Mutating a nanobody against a Pseudomonas ImpA N-terminal domain-containing protein

The target, an ImpA N-terminal domain-containing protein from Pseudomonas: MSEVEGLITRLQQCADGFRLGHDVEAAMTMVQLIEAAQAVIDSAAPEQRQDWEALLGLMFECQQGQNWLALADYLQYECVELLRCVGIR

The starting nanobody, numbered sequentially rather than by an antibody scheme: EVQLVESGGGLVQPGGSLRLSCAASGRTDSIEIMGWFRQAPGQEREFVALIAVSNGKIDYSDSAKGRFTISRDNAKNTVYLQMNSLKPEDTGVYFCAALVNDGLLRTYWGQGTQVTVSS

Predicted starting complex, target first:
């Protein structure tokens, strides 16, 4: 399993954690996954790095407002899609 | 910056109890989650118990449920882990962790305190 594929799987599982109401544990896991994703994104094109920074801002707003379902959606869809694009290129 | 200092680890017999403490210092007003992870030799660090500062919601791992209790004091800078009915498989280094949001999400870790459960 590639590092990116492993990270995508963990992001999807983390999103499930938020949806199941385990938001405290999921939030801690999310930060670790964001750090791992950052390492992958650091090698990406400037546009992808900018997209990542914008996405992080949206996710931080969700966390602060305790909008766990929106946060789960960002993890499962937007984060995963960006990492798949970086992994192909 | 946040610094976390654990204490309360030690050697205990199976069925015994320990109480761990974690004192946070520095920029503590941005801490949103505090709690405990543990790591046995040759194993990955695993979640034990976490508490949210804003609403007090607690998540326990399956292994901790019913035996361990996390709490936070009135000062909001210290969390405790009361560990009862300890088993040899609870042996490991227990790390305090804090999630901080001051515009950036960051995790801070303590240096760890050793818990050994053996007869």
């Amino acid at each position: 399993m590639s590092e990116v594929e492993g990270l995508i799987t963990r992001l999807q599982q983390c999103a499930d954690g938020f949806r199941l109401g385990h938001d405290v544990e999921a939030a801690m896991t999310m930060v670790q996954l964001i750090e791992a994703a950052q390492a992958v994104i650091d090698s990406a094109a400037p546009e992808q790095r900018q997209d990542w920074e914008a996405l992080l801002g949206l996710m931080f707003e969700c966390q602060q407002g305790q909008n766990w379902l929106a946060l789960a959606d960002y993890l499962q869809y937007e984060c995963v899609e960006l990492l798949r694009c970086v992994g192909i290129r | 910056e946040v610094q976390l200092v654990e204490s309360g680890g030690g050697l205990v017999q199976p069925g015994g109890s320990l109480r761990l403490s974690c004192a946070a210092s520095g920029r503590t007003d941005s801490i949103e989650i505090m709690g405990w992870f543990r790591q046995a030799p040759g194993q990955e660090r695993e979640f034990v118990a976490l508490i949210a500062v804003s609403n007090g919601k607690i998540d326990y791992s399956d292994s901790a449920k019913g035996r361990f209790t996390i709490s936070r004091d009135n000062a909001k800078n210290t969390v405790y882990l009361q560990m009862n009915s300890l088993k040899p498989e609870d042996t490991g280094v227990y790390f305090c962790a804090a999630l901080v949001n001051d515009g950036l999400l960051r995790t801070y870790w303590g240096q760890g305190t050793q818990v050994t459960v053996s007869s």

All structures and binding outcomes here are computed predictions, not measurements.

Is the design with Asp29→Ser and Asp59→Glu predicted to be a poorer binder than the starting nanobody?

Result: No, a better one. Binder position 29, in CDR1, has no stable contact before or after. In CDR2, Asp59 hydrogen-bonds to the backbone of target Val24 and Glu25, and the longer Glu59 also reaches the backbone of Asp23. That reach may outweigh the nearby negative charge of Asp23, though neither mutation is tested alone. Elsewhere, binder Leu105 gains contact with target Gln63, while binder Lys57 stops packing against Asp23. This design becomes the incumbent, the best so far.

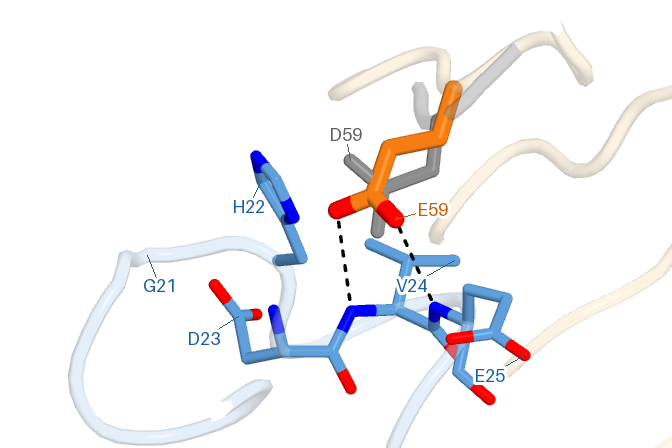
Binder Asp59→Glu beside target residues Gly21 to Glu25, with the old side chain gray, the new one orange and the target's residues blue. The close-ups each come from a single predicted structure, whose polar contacts are dashed; some don't hold up in repeat predictions, and the text doesn't count them.

In which direction does Ile51→Val push predicted binding?

Result: Nowhere; it stays about level. This CDR2 position only grazes target Val24 with either side chain, so removing a carbon changes little at the interface. The incumbent keeps Ile51.

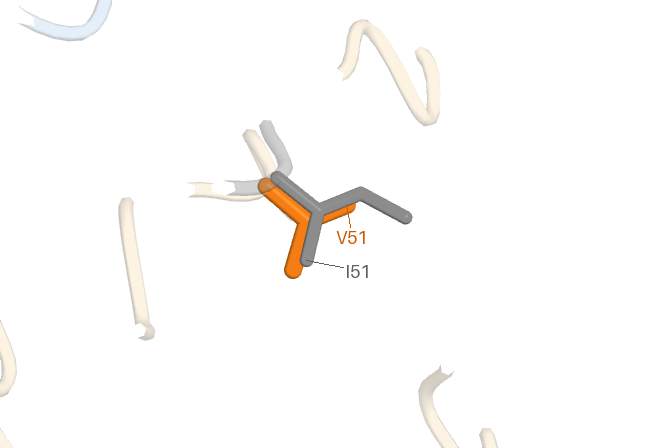
Binder Ile51→Val, with no target residue near enough to be drawn.

What is the expected binding outcome of Leu105→Arg?

Result: Probably diminished binding. Leu105, in CDR3, rests against target Val31 and Gln63, whereas arginine keeps only Val31. Binder Glu32 and Asn101 also lose their hydrogen bonds to Gln63. A long, charged side chain seems a poor fit for this largely nonpolar patch, and Leu105 stays.

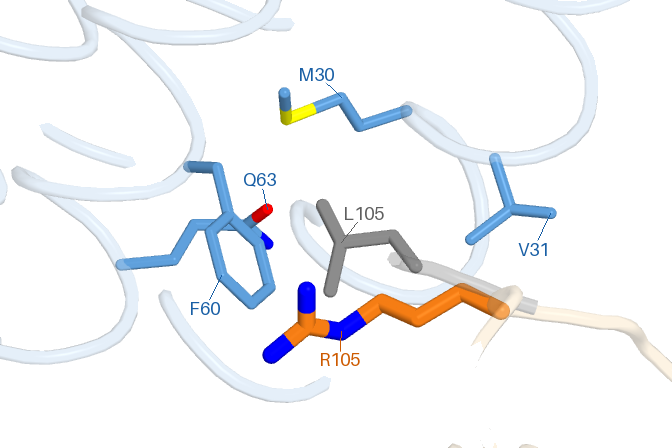
Binder Leu105→Arg with target Met30, Val31, Phe60 and Gln63.

In what direction, if any, would Ser54→Asp with Thr107→Ile move predicted binding?

Result: Upward. In CDR3, Thr107 only brushes target Met28 and Val31, while isoleucine settles against both and against Gln32. Replacing a hydroxyl with more hydrocarbon plausibly suits this helical surface. In CDR2, position 54 stays in marginal contact with target Gln66. The credit cannot be divided, but the gain comes despite binder Glu32 and Asn101 losing their hydrogen bonds to Gln63, which suggests those bonds are dispensable. Both mutations join the incumbent.

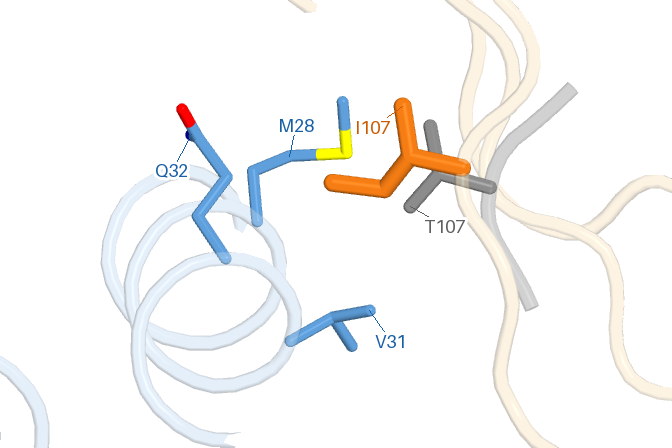
Binder Thr107→Ile with target Met28, Val31 and Gln32.

Do Ile51→Val and Asn101→Asp make the modelled association less stable?

Result: No, it becomes more stable. Val51 comes just within reach of target Val24, and CDR3 position 101 goes from skimming target Gln64 to having no persistent contact. These contacts do not explain the gain. Ile51→Val made little difference alone, which points toward Asp101, although that test used an earlier incumbent. Both mutations are carried forward.

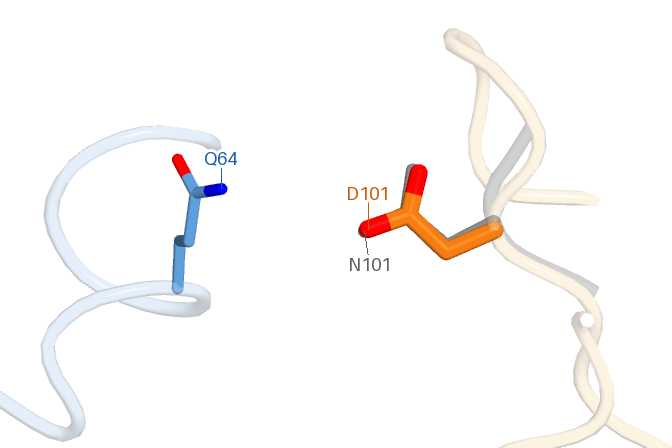
Binder Asn101→Asp with target Gln64.

Is the Ala97→Leu design predicted to be a poorer binder than the incumbent?

Result: Yes, far poorer. Ala97, at the base of CDR3, lies at the edge of contact with target Met28. With leucine there, the model finds no reliable way to place the binder. The larger side chain may crowd Met28 or the binder residues around it, so a light contact need not mean spare room. Ala97 remains.

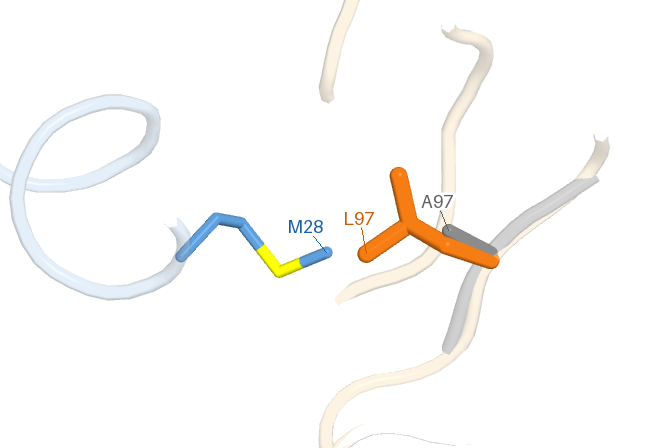
Binder Ala97→Leu, laid onto the earlier design's pose, with target Met28.

In which direction do Val51→Met and Glu59→Ala push predicted binding?

Result: Downward. Met51 gives up a faint contact with target Val24. Ala59 touches Val24 and Glu25, but loses His22 and cannot make glutamate's hydrogen bonds to the target backbone from Asp23 to Glu25. A hydrogen bond that binder Asp54 makes to target Gln66 in the incumbent also disappears. Losing the backbone bonds is the likeliest cause, even with the charge repulsion relieved, but Met51 may contribute. Neither mutation is kept.

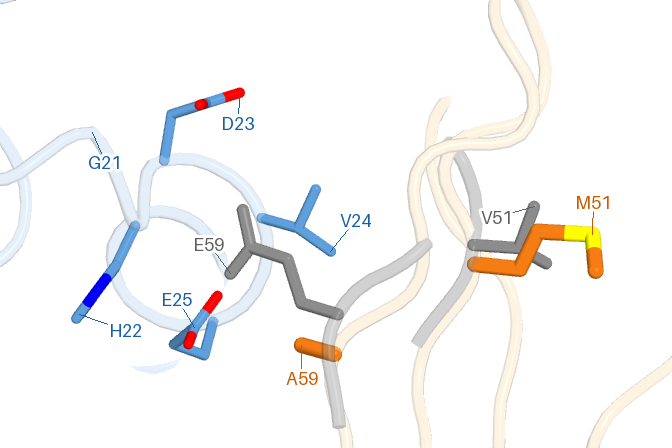
Binder Glu59→Ala and Val51→Met with target residues Gly21 to Glu25.

What is the expected binding outcome of Ile107→Leu?

Result: Probably diminished binding. Leucine still meets target Met28 and Gln32 but loses Val31. The two side chains are equal in size and similarly nonpolar, so shape appears to matter: isoleucine branches nearer the backbone and may fill this spot more snugly. The incumbent keeps Ile107.

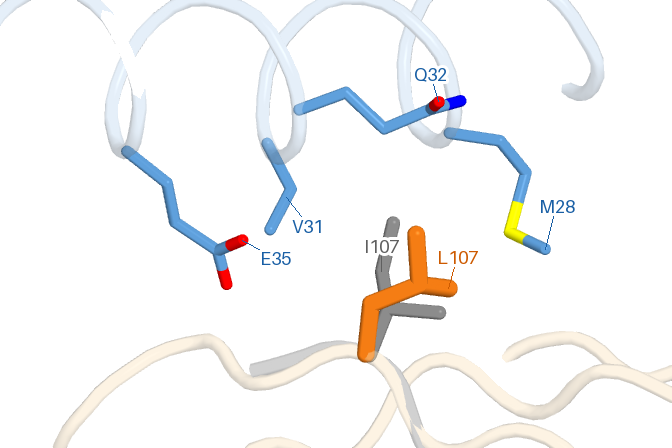
Binder Ile107→Leu with target Met28, Val31, Gln32 and Glu35.

In what direction, if any, would Leu50→Lys with Leu99→Asp move predicted binding?

Result: Steeply downward. Leu50, in CDR2, lies against target Val24, Glu25 and Met28, and Leu99, in CDR3, against Met28 and Val31. With both replaced, no credible bound arrangement emerges. Burying charges against nonpolar side chains is costly and probably explains this, even with Glu25 nearby as a possible partner for lysine. Either mutation could be responsible, and both are dropped.

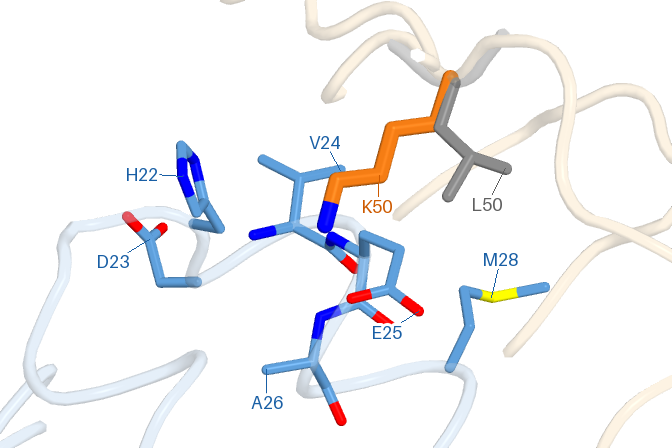
Binder Leu50→Lys, laid onto the earlier design's pose, with target residues His22 to Ala26 and Met28.

Do Leu50→Met and Ile107→Phe make the modelled association less stable?

Result: Yes, much less stable. Binder Leu50 and Ile107 both contact target Met28, and after the swaps the binder's placement is too uncertain to assign contacts. Both replacements are nonpolar, so that property alone is apparently not enough. The flexible methionine, the bulky ring or both may spoil a close fit. The incumbent stands.

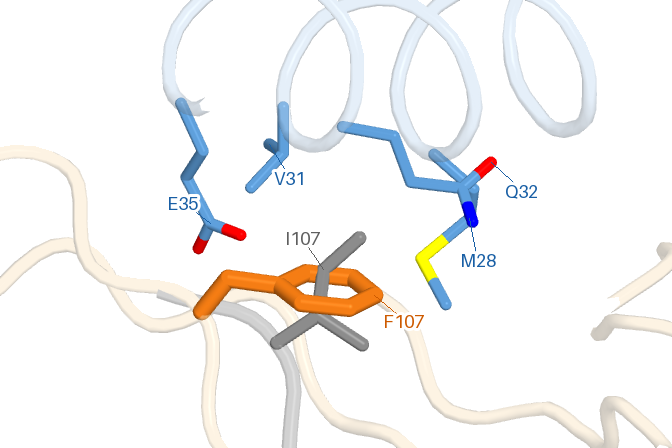
Binder Ile107→Phe with target Met28, Val31, Gln32 and Glu35.

Is the design with Leu50→Ile and Leu99→Arg predicted to be a poorer binder than the incumbent?

Result: Yes, by a wide margin. The original leucines cover target Val24, Glu25, Met28 and Val31, and the variant yields no trustworthy complex. Arginine brings charge and length to a nonpolar site, making it the more obvious suspect, but the altered branching at position 50 cannot be cleared. Both leucines stay.

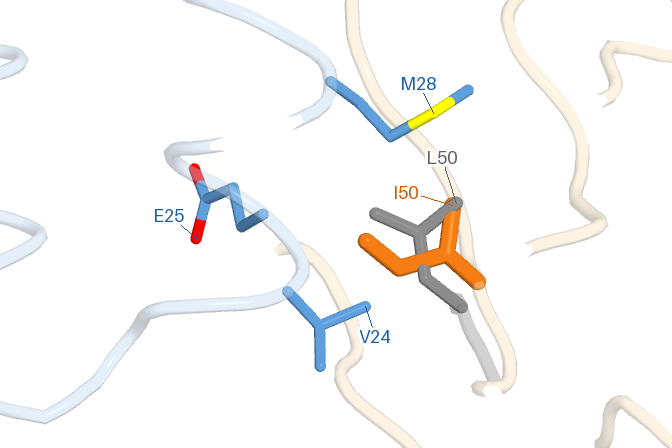
Binder Leu50→Ile with target Val24, Glu25 and Met28.

In which direction do Leu105→Met and Ile107→Leu push predicted binding?

Result: Sharply downward. In the incumbent, Leu105 contacts target Val31, Phe60 and Gln63; methionine retains only Gln63. Leu107 here keeps all of isoleucine's partners, Met28, Val31 and Gln32. Since Ile107→Leu alone gave a smaller setback, the lost nonpolar packing at position 105 probably deepens the decline. Neither mutation is adopted.

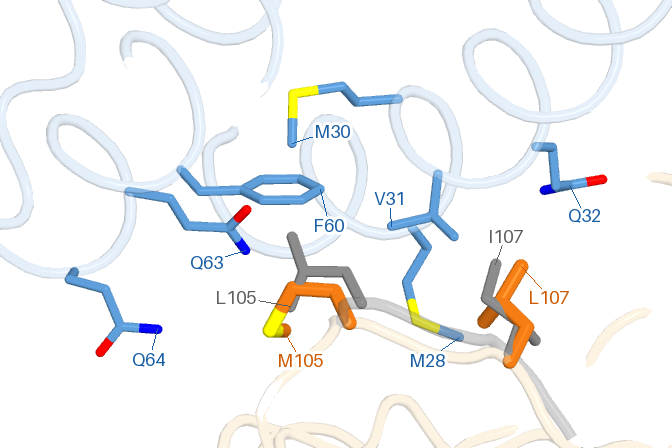
Binder Ile107→Leu and Leu105→Met with target Met28, Met30, Val31, Gln32, Phe60, Gln63 and Gln64.

What is the expected binding outcome of Asp54→Leu with Lys57→Trp?

Result: Probably greatly diminished binding. In the incumbent's CDR2, Asp54 hydrogen-bonds to target Gln66. Lys57 forms a salt bridge with target Asp23, hydrogen-bonds to the backbone of Gly21 and leans on Val24. The variant has no dependable docking position. Leucine cannot make a side-chain hydrogen bond and tryptophan cannot make a salt bridge, so lost polar pairing is a plausible cause, though the shares are unknown. The incumbent is unchanged.

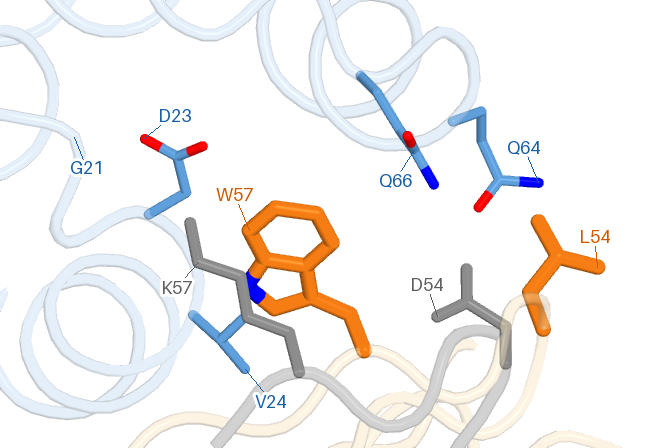
Binder Lys57→Trp and Asp54→Leu with target Gly21, Asp23, Val24, Gln64 and Gln66.

In what direction, if any, would Lys57→Arg with Ile107→Leu move predicted binding?

Result: Far downward. The model again cannot settle on a complex. Leu107 alone cost less, so Arg57 probably adds to the damage. Arginine preserves the positive charge, but its broad tip may not fit where lysine meets target Gly21 and Asp23. Lys57 and Ile107 remain.

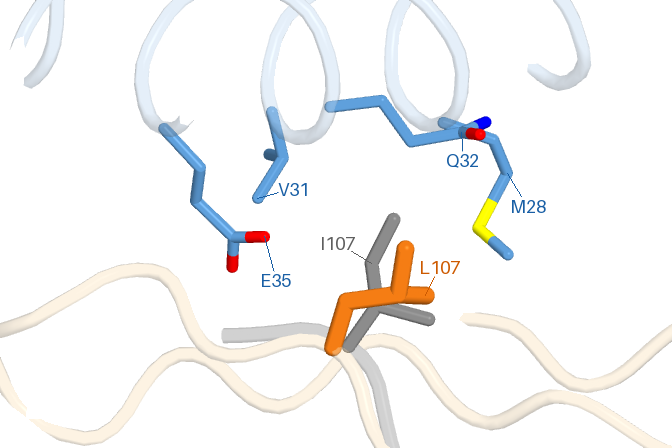
Binder Ile107→Leu, laid onto the earlier design's pose, with target Met28, Val31, Gln32 and Glu35.

Does Leu104→Tyr make the modelled association less stable?

Result: No, it becomes more stable. Leu104, in CDR3, makes no lasting contact with the target, whereas tyrosine reaches target Phe60. Aromatic rings pack well together, and this one likely extends the interface without sacrificing an existing contact. Tyr104 joins the incumbent.

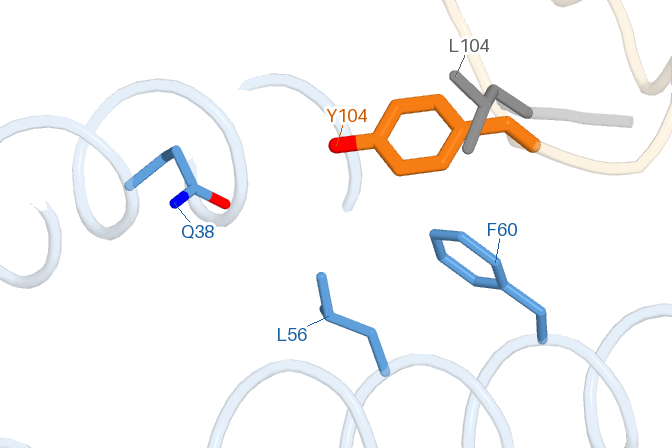
Binder Leu104→Tyr with target Gln38, Leu56 and Phe60.

Is the design with Leu99→Tyr and Leu105→Phe predicted to be a poorer binder than the incumbent?

Result: Yes, a poorer one. Tyr99 keeps target Val31 but trades Met28 for Gln63. Phe105 leaves Gln63, keeps Val31 and Phe60, and adds Met30, Ile34, Leu56 and Met59. Meanwhile, binder Tyr104 loses Phe60. Broader contact at one position evidently does not ensure a better interface, and the losses at Met28 and Phe60 may outweigh it. Both mutations are set aside.

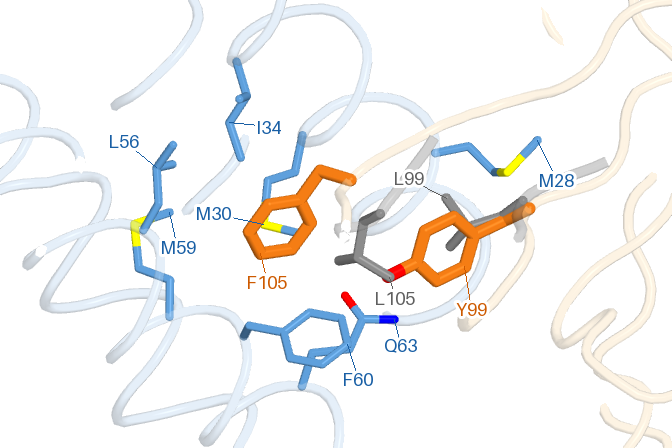
Binder Leu105→Phe and Leu99→Tyr with target Met28, Met30, Ile34, Leu56, Met59, Phe60 and Gln63.

The best design overall carries Asp29→Ser, Ile51→Val, Ser54→Asp, Asp59→Glu, Asn101→Asp, Leu104→Tyr and Thr107→Ile. It is predicted to bind far better than the starting nanobody, and its interface is modelled with confidence.

Its sequence: EVQLVESGGGLVQPGGSLRLSCAASGRTSSIEIMGWFRQAPGQEREFVALVAVDNGKIEYSDSAKGRFTISRDNAKNTVYLQMNSLKPEDTGVYFCAALVDDGYLRIYWGQGTQVTVSS

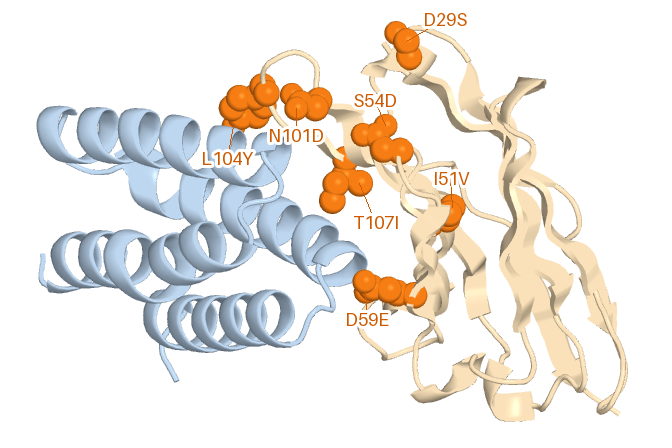
The whole final complex, with the target pale blue, the binder pale orange and side chains that differ from the start shown as orange spheres.

What does this target want from a binder?

The predictions favor closely fitted nonpolar side chains over target Val24, Met28 and Val31. Binder Leu50, Leu99, Leu105 and Ile107 supply them, with a small alanine at position 97, and Tyr104 extends the patch to target Phe60. Binder Ile33, Phe37, Phe47 and Trp109 also pack against the target but are never varied.

At the target's Gly21 to Glu25 stretch, the predictions favor polar partners of the right length: binder Lys57 for the Asp23 side chain and Gly21 backbone, and Glu59 for the backbone from Asp23 to Glu25, despite the like charges nearby. Binder Asp101 hydrogen-bonds to target Gln64 in the final model, though its contribution is not isolated.

The predictions argue against charge in the nonpolar patch, extra bulk at binder position 97 and removal of the polar anchors at 57 and 59. Even conservative swaps deserve caution. Leucine at 107 is disfavored on its own, and every design that replaces Leu50, Lys57, Leu99 or Leu105 is predicted to bind less well, although most of that evidence comes from paired mutations.